Reading a nanobody interface, one variant at a time: the DjlA N-terminal domain

Our target is the N-terminal domain of the co-chaperone DjlA from Pseudoalteromonas, and our binder is a nanobody. Everything here about structure and binding is computed from models; none of it has been measured.

The target chain: MKFEQLLNHLDSGTCVDQLQTESVVDLAVLLMSIDGEVCEKELTVLNQWIEKLCWNSEIEAGLYISNMITHCRDVIAKGDIEHFIHHRMKHIVDAPIKELAYKLTTQLAKADGIVTESESSALKVIEAEL

The binder we start from: QVQLQESGGGLVQPGGSLRLSCAASGDRLIIYGAGWYRQAPGHQRELVAVKISEDTEHYTESVKGRFTISRDNARKMVYLQMNSLKPEDTAVYYCNAEVLKSSGNYVTIRNYWGQGTQVTVSS

Co-folded model of the target and the binder:
């Protein structure tokens, strides 16, 4: 399935289960945080994607994201980036949703126009698990 | 609306200590980044300390080893412990914080400044 076909599928109201949705969001937050600072442009991109996803949890997505931002800062500081990526990619069992994870993280890495080496390395880890 | 309020400033003798506090008020907020700045009369506002992560801080050279920045997200507080104070530390001290604020499915990040608290180091 091409990425545009996935987007059209999501826009038609088809829901992704919550574990896969959280795993995609977790990877997105990691990429936003990897170069040290979360910025408003990256949050805007993520917020737009959350509107397309069927968030279905007792915890509001905004609160979840805020807490994951602080968690990912710790993951990065401890050097656990590859383990985190592997763990979250393992929870994404549908191939189109793995592609979504890769496309969203790529979009976030490009939000400021320059993909850093740290971002490129993380994206390669995600790509290897597609 | 997020607001920052500093406290703990005052008059102290050289060699003394003060602990500055900065309280963030508002609903559903997390302090993401935090820093302390100071401005003496006739000078530009300068960075004193910034808390980058739980394990990473940066301090301007003149305060290294004497000042410690810390943060308590549960209480929405930022602190500056100031030890071995010198007359050249006399300034108005300002809290700056990057604050994550959530509302439903949305998260925003904004910088806020406090009103300032006076620190005077004089015999």
């Amino acid at each position: 399935m091409k990425f545009e076909q996935l987007l059209n599928h999501l826009d038609s109201g088809t829901c992704v289960d919550q574990l896969q949705t959280e795993s995609v969001v977790d990877l997105a937050v990691l990429l936003m945080s990897i170069d040290g600072e979360v910025c408003e442009k990256e949050l805007t991109v993520l917020n737009q994607w959350i509107e397309k996803l069927c968030w279905n949890s007792e915890i509001e997505a905004g609160l979840y994201i805020s807490n994951m931002i602080t968690h990912c800062r710790d993951v990065i500081a401890k050097g656990d980036i590859e383990h985190f990526i592997h763990h979250r990619m393992k929870h994404i069992v549908d191939a189109p949703i793995k592609e979504l994870a890769y496309k969203l993280t790529t979009q976030l890495a490009k939000a400021d126009g320059i993909v850093t080496e740290s971002e490129s390395s993380a994206l390669k880890v995600i790509e290897a698990e597609l | 609306q997020v607001q920052l309020q500093e406290s703990g400033g005052g008059l102290v003798q050289p060699g003394g200590s003060l602990r500055l506090s900065c309280a963030a008020s508002g609903d559903r907020l997390i302090i993401y980044g935090a820093g302390w700045y100071r401005q003496a009369p006739g000078h530009q506002r300068e960075l004193v300390a910034v808390k980058i992560s739980e394990d990473t801080e940066h301090y301007t050279e003149s305060v290294k080893g004497r000042f410690t920045i810390s943060r308590d997200n549960a209480r929405k507080m930022v602190y500056l412990q100031m030890n071995s104070l010198k007359p050249e530390d006399t300034a108005v001290y300002y809290c700056n914080a990057e604050v994550l604020k959530s509302s439903g499915n949305y998260v925003t990040i904004r910088n806020y400044w406090g009103q300032g608290t006076q620190v005077t180091v004089s015999s």

Let us look at the site first. The target offers a largely helical surface where nonpolar residues (V38, L43, I50, I65, I69) sit among charged ones (E40, E51, E60, R73), with A61 and G62 in a loop. In the starting model, the binder's CDR1 places R28 in a salt bridge with target E60 and Y32 against V38, I69 and R73. CDR2 meets R73. CDR3 does much of the rest: V107 and I109 meet L43, Y106 meets N47 and E51, G104 pairs backbone to backbone with G62, and R110 forms a salt bridge with E40. This is our first baseline, and each variant is compared with the best design so far.

1. The first variant carries I52W in CDR2, with E98N and L100S in CDR3. In the baseline, I52 makes a backbone hydrogen bond to target R73, E98 sits near the like-charged E37, and L100 rests on I69. The combined change seems to hurt, and badly, in the prediction. The model finds no binding pose it can trust, so there are no new contacts to read. One plausible factor is that serine is too small and polar to replace leucine's nonpolar contact with I69. The baseline stays.

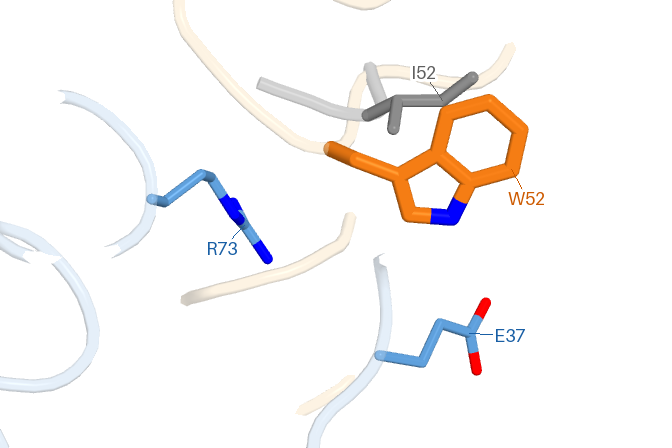
I52W laid onto the baseline's pose, old side chain gray and new one orange, with target residues E37 and R73 in blue. Each close-up shows one of several predicted models, with close polar atoms joined by dashes; the text follows the consensus of the predictions, so the two can differ.

2. Next come S53N in CDR2 and R110Y in CDR3. S53 lies against target R73, while R110 holds the salt bridge with E40. With both installed, the binder is predicted to prove a far inferior one. Again no dependable pose emerges. Tyrosine cannot keep a charge pairing with E40, but nothing here shows whether that loss, or the change at 53, is decisive. We keep the baseline.

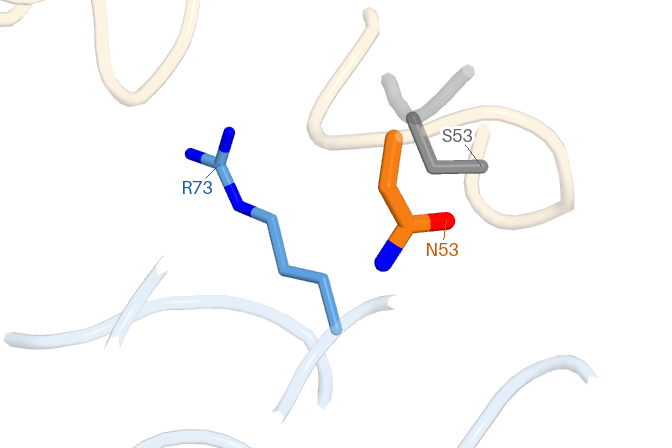
S53N beside target residue R73.

3. This variant combines Y32V in CDR1, S53D in CDR2 and N105Y in CDR3. Y32 touches target V38, I69 and R73 and hydrogen-bonds to R73; S53 also meets R73; N105 sits against I50 and A61. Computed for the trio: much weaker binding to the target. The modelled complex is too uncertain to give contacts. Tyrosine's extra bulk at 105 may be hard to fit beside I50 and A61, though three substitutions share the blame. The baseline is unchanged.

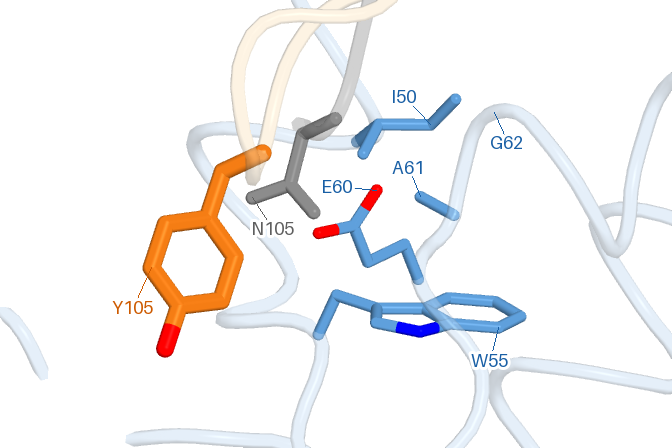
N105Y with target residues I50, W55, E60, A61 and G62.

4. Here we have E54D in CDR2, with K101I and Y106W in CDR3. E54 only grazes target D74, K101 has no steady contact, and Y106 packs against N47 and hydrogen-bonds to E51. A curator's note would read: with these in place, the binder plausibly binds the target better, by prediction. W106 now packs against both N47 and E51 and keeps its hydrogen bond to E51. Y32 gains contacts with G36 and E37, while V107 loses L43. Tryptophan's larger aromatic surface may contribute, but the credit is shared. This variant becomes the baseline, carrying D54, I101 and W106.

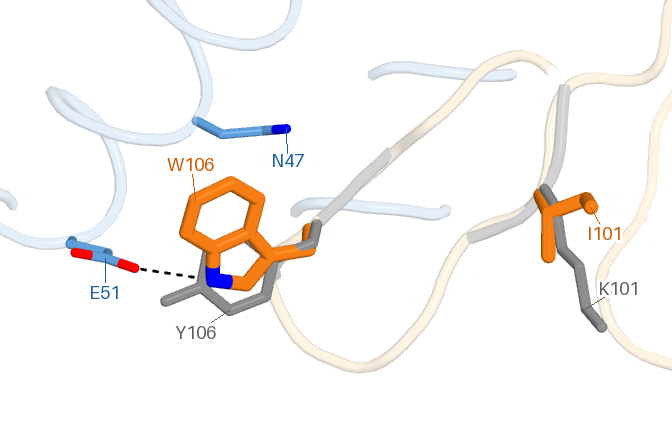
Y106W and K101I, with target residues N47 and E51.

5. Three CDR3 substitutions follow: L100R, S102N and I109R. In the baseline, L100 lies on target S66 and I69, S102 on G62, and I109 on E40 and L43. With all three applied, binding to the target is presumably reduced, and the predicted drop is large. No reliable pose survives. The likely difficulty is placing charged arginines where leucine and isoleucine had met nonpolar I69 and L43. The baseline holds.

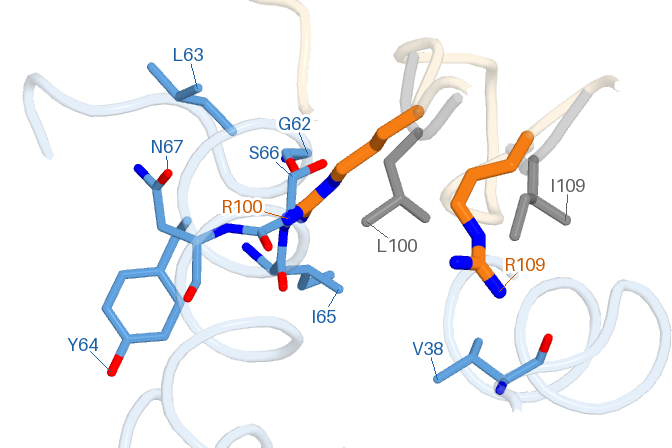
I109R and L100R laid onto the baseline's pose, with target residues V38, G62, L63, Y64, I65, S66 and N67.

6. We stay in CDR3 with L100G, N105W and V107I. L100 covers target S66 and I69. N105 sits on I50 and A61, and its side chain hydrogen-bonds to A61's backbone. V107 packs on I65 and makes a backbone hydrogen bond to N47. The set seems to hurt, with a large predicted loss. The model cannot settle on a pose. Glycine has no side chain to fill leucine's place against I69, which may be part of the problem. We return to the baseline.

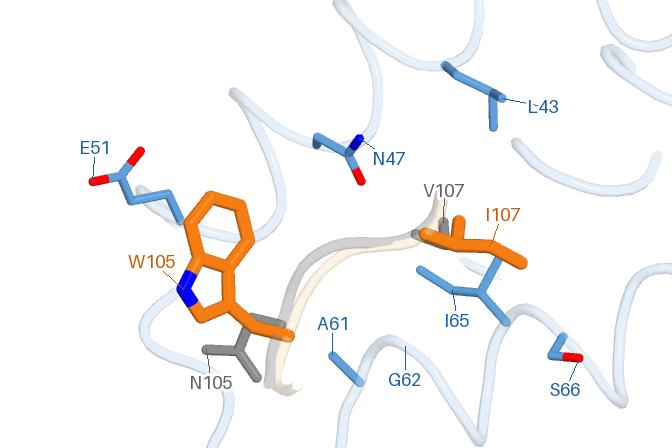
N105W and V107I among target residues L43, N47, E51, A61, G62, I65 and S66.

7. Now I30Q in CDR1 joins N105I in CDR3. I30 packs on target S66 and N67; N105 has the contacts just described. With the pair installed, the binder will prove an inferior one, the prediction says. Q30 keeps S66 and hydrogen-bonds to N67, and I105 touches I50, E51 and A61. But isoleucine's side chain cannot hydrogen-bond to A61, a possible cost. Y32 also loses G36 and E37, and W106 loses its hydrogen bond to E51. The baseline stands.

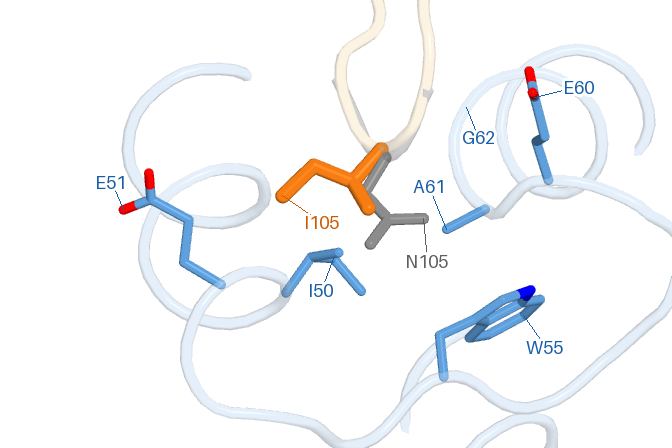
N105I with target residues I50, E51, W55, E60, A61 and G62.

8. This variant has I30V in CDR1, E57T in CDR2 and L100F in CDR3. I30 meets target S66 and N67, E57 touches nothing steadily, and L100 meets S66 and I69. Computed for the three: far weaker binding to the target. Yet F100 actually gains contacts, reaching V38, L43, S66 and I69, while V30 keeps only S66. Elsewhere, Y32 loses its backbone hydrogen bond to R73 and I109 loses E40. Perhaps the larger ring disturbs its neighbours; more contact at one residue is clearly no guarantee. The baseline remains.

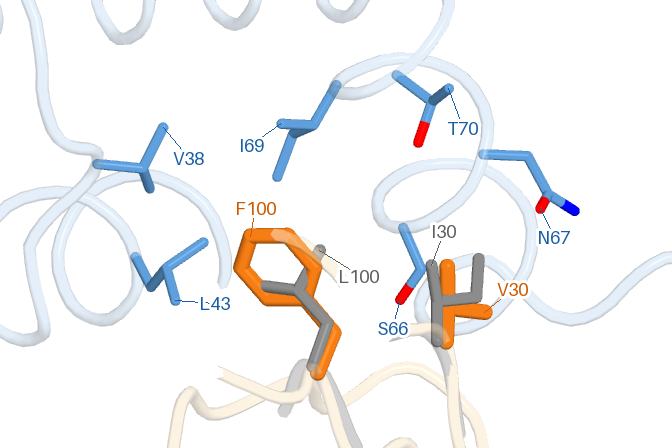
L100F and I30V with target residues V38, L43, S66, N67, I69 and T70.

9. Consider R28K in CDR1 with L100I and N105Y in CDR3. R28 pairs with target E60, L100 rests on S66 and I69, and N105 sits by I50 and A61. Curator's note: with these in place, the binder plausibly binds the target worse, again by prediction. K28 keeps the salt bridge and I100 keeps its contacts. Y105, however, moves to N47 and E51, and Y32 loses G36, E37 and V38. V107 and I109 gain contacts that do not compensate. The bulky tyrosine may be shifting the loop. No change to the baseline.

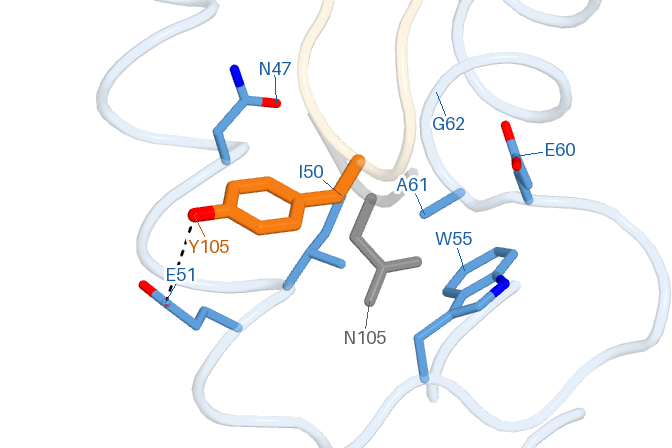
N105Y with target residues N47, I50, E51, W55, E60, A61 and G62.

10. I30V returns, now with Y32G in CDR1 and D55I in CDR2. I30 meets target S66 and N67; Y32 touches E37, V38, I69 and R73, with hydrogen bonds to G36, V38 and R73; D55 has no steady contact. With the trio applied, binding to the target is presumably enhanced. V30 keeps S66, and G32 merely grazes T70 and R73. I55 now packs on A77 and K78, while S53 and D54 both hydrogen-bond to D74. These CDR2 gains may outweigh the lost tyrosine, with nonpolar I55 suiting A77. V30, G32 and I55 enter the baseline.

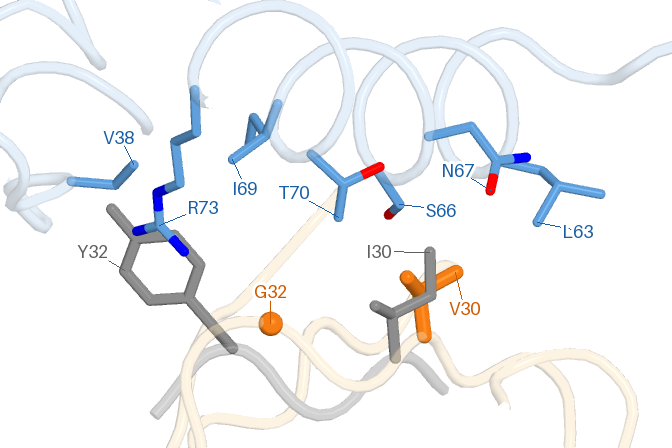
Y32G and I30V with target residues V38, L63, S66, N67, I69, T70 and R73.

11. Two neighbours in CDR3 change: W106Q and V107W. W106 packs on target N47 and E51 and hydrogen-bonds to E51. V107 packs on L43, G62 and I65, with a backbone hydrogen bond to N47. The pair seems to hurt, and the predicted loss is large. No pose can be trusted. Tryptophan is much bigger than valine, so it may not fit among L43, G62 and I65. The baseline is kept.

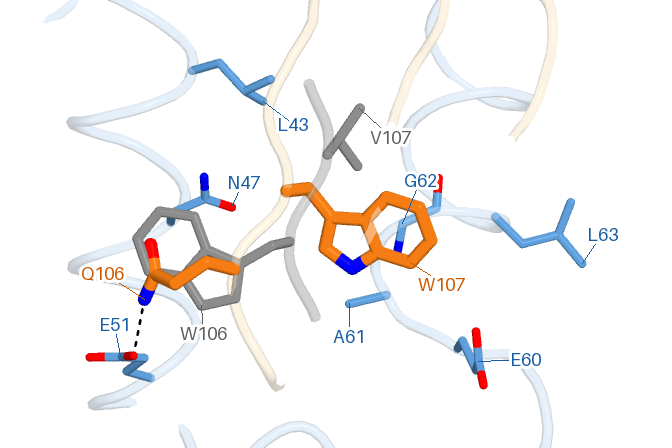
V107W and W106Q with target residues L43, N47, E51, E60, A61, G62 and L63.

12. W106 changes again, this time as W106G, alongside R110Q. The old residues contact target N47 and E51, and E40 by salt bridge. With both installed, the binder will prove an equivalent one, according to the prediction. G106 only skims N47 and G62, and Q110 has no steady contact. So two apparent anchors vanish with little predicted cost, and the contacts do not explain why. Without an improvement, the baseline keeps W106 and R110.

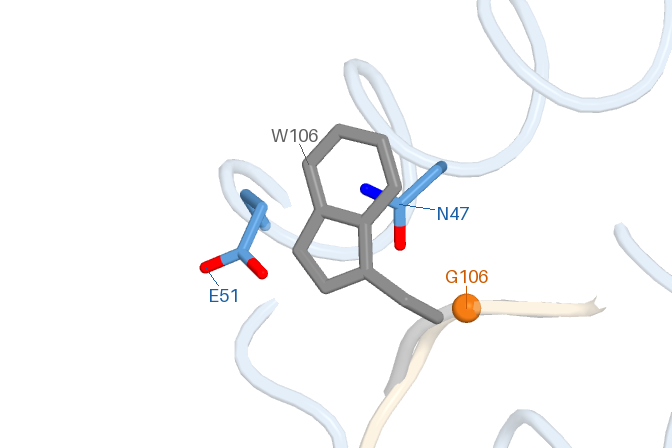
W106G with target residues N47 and E51.

13. Here T56V in CDR2 accompanies S102I in CDR3. T56 only brushes target A77, and S102 packs on G62. Computed for the two: tighter binding to the target. I102 keeps G62 and adds L63, while V56 skims R73, D74 and A77. I52 gains packing and a backbone hydrogen bond to R73, and I55 a backbone hydrogen bond to D74. L100 loses I69 and N105 loses I50. Isoleucine's nonpolar contact with L63 is a plausible benefit. V56 and I102 join the baseline.

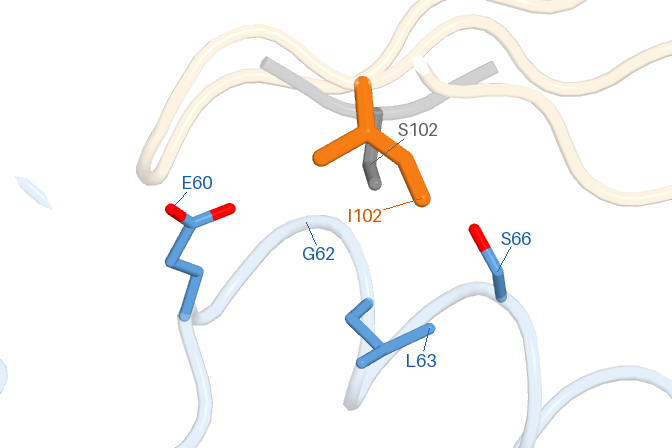
S102I with target residues E60, G62, L63 and S66.

14. Two glycines are replaced: G33N in CDR1 and G104N in CDR3. G33 barely meets target R73; G104 pairs backbone to backbone with G62. Curator's note: with both in place, the binder plausibly binds the target worse, as modelled. N33 gains a hydrogen bond to R73, but N104 loses the backbone pairing and only grazes E60, A61 and G62. I52 also loses R73, and N105 loses W55. A side chain at 104 may crowd the close approach to G62. The baseline stays.

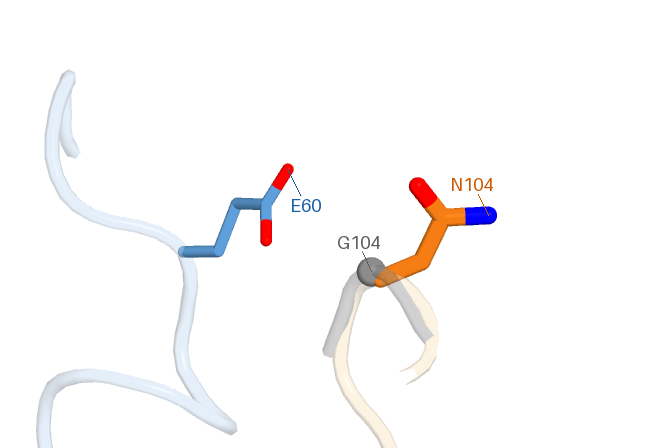
G104N with target residue E60.

15. Finally, L100Y, G104I and V107Q, all in CDR3. L100 packs on target S66; G104 pairs with G62; V107 covers L43, G62 and I65 and hydrogen-bonds through its backbone to N47. With all three applied, binding to the target is presumably reduced, by a large predicted margin. The pose is lost. Polar glutamine is a poor match for valine's nonpolar surroundings, which may contribute. The baseline is not replaced.

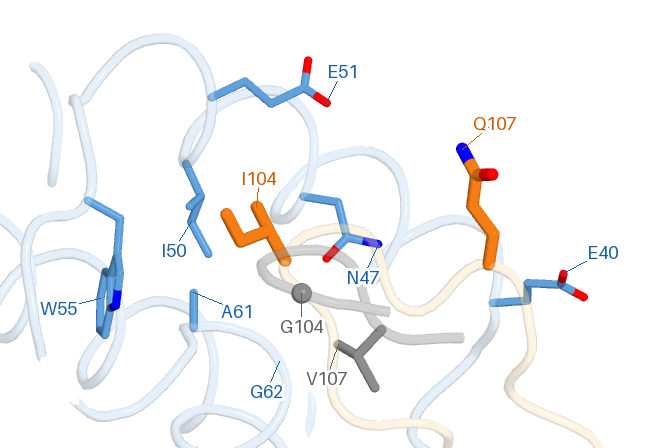
V107Q and G104I laid onto the baseline's pose, with target residues E40, N47, I50, E51, W55, A61 and G62.

The overall best is therefore the variant with T56V and S102I, built on the two earlier gains. It is predicted to bind far better than the starting design, with a confidently modelled interface.

The final binder: QVQLQESGGGLVQPGGSLRLSCAASGDRLVIGGAGWYRQAPGHQRELVAVKISDIVEHYTESVKGRFTISRDNARKMVYLQMNSLKPEDTAVYYCNAEVLIISGNWVTIRNYWGQGTQVTVSS

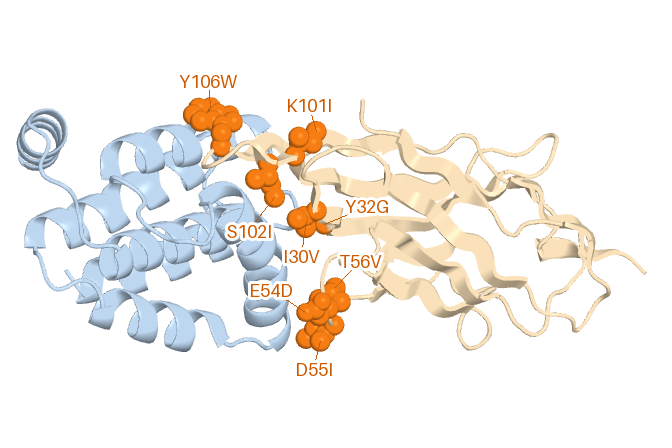
The whole final complex, target pale blue and binder pale orange, with the side chains that differ from the start shown as orange spheres.

What does this target want from a binder? The predictions favor a compact, nonpolar CDR3 core: V107 against L43, G62 and I65, and I109 against V38, E40 and L43. Larger or polar replacements at 107, and arginine at 109, appear only in losing variants. L100 is best left alone too, since small, charged and aromatic replacements all lose, and so does isoleucine, though always in company. Keep glycine at 104 for its backbone pairing with G62, and modest, polar N105 near A61; tyrosine, tryptophan and isoleucine there all accompany losses. At 102, isoleucine looks favorable beside L63, whereas asparagine sits in a losing set.

In CDR2, the predictions favor a nonpolar I55 near D74 and K78, with I52 and S53 meeting R73. A positive charge at 28 suits E60, and E98 ends in a salt bridge with R73. Y32 can become glycine when CDR2 compensates, yet valine there falls in a losing set. W106 adds contact with N47, Q48 and E51, but neither it nor R110 looks indispensable. Above all, avoid forcing bulk or charge into the CDR3 core, and treat each lesson drawn from combined substitutions as provisional.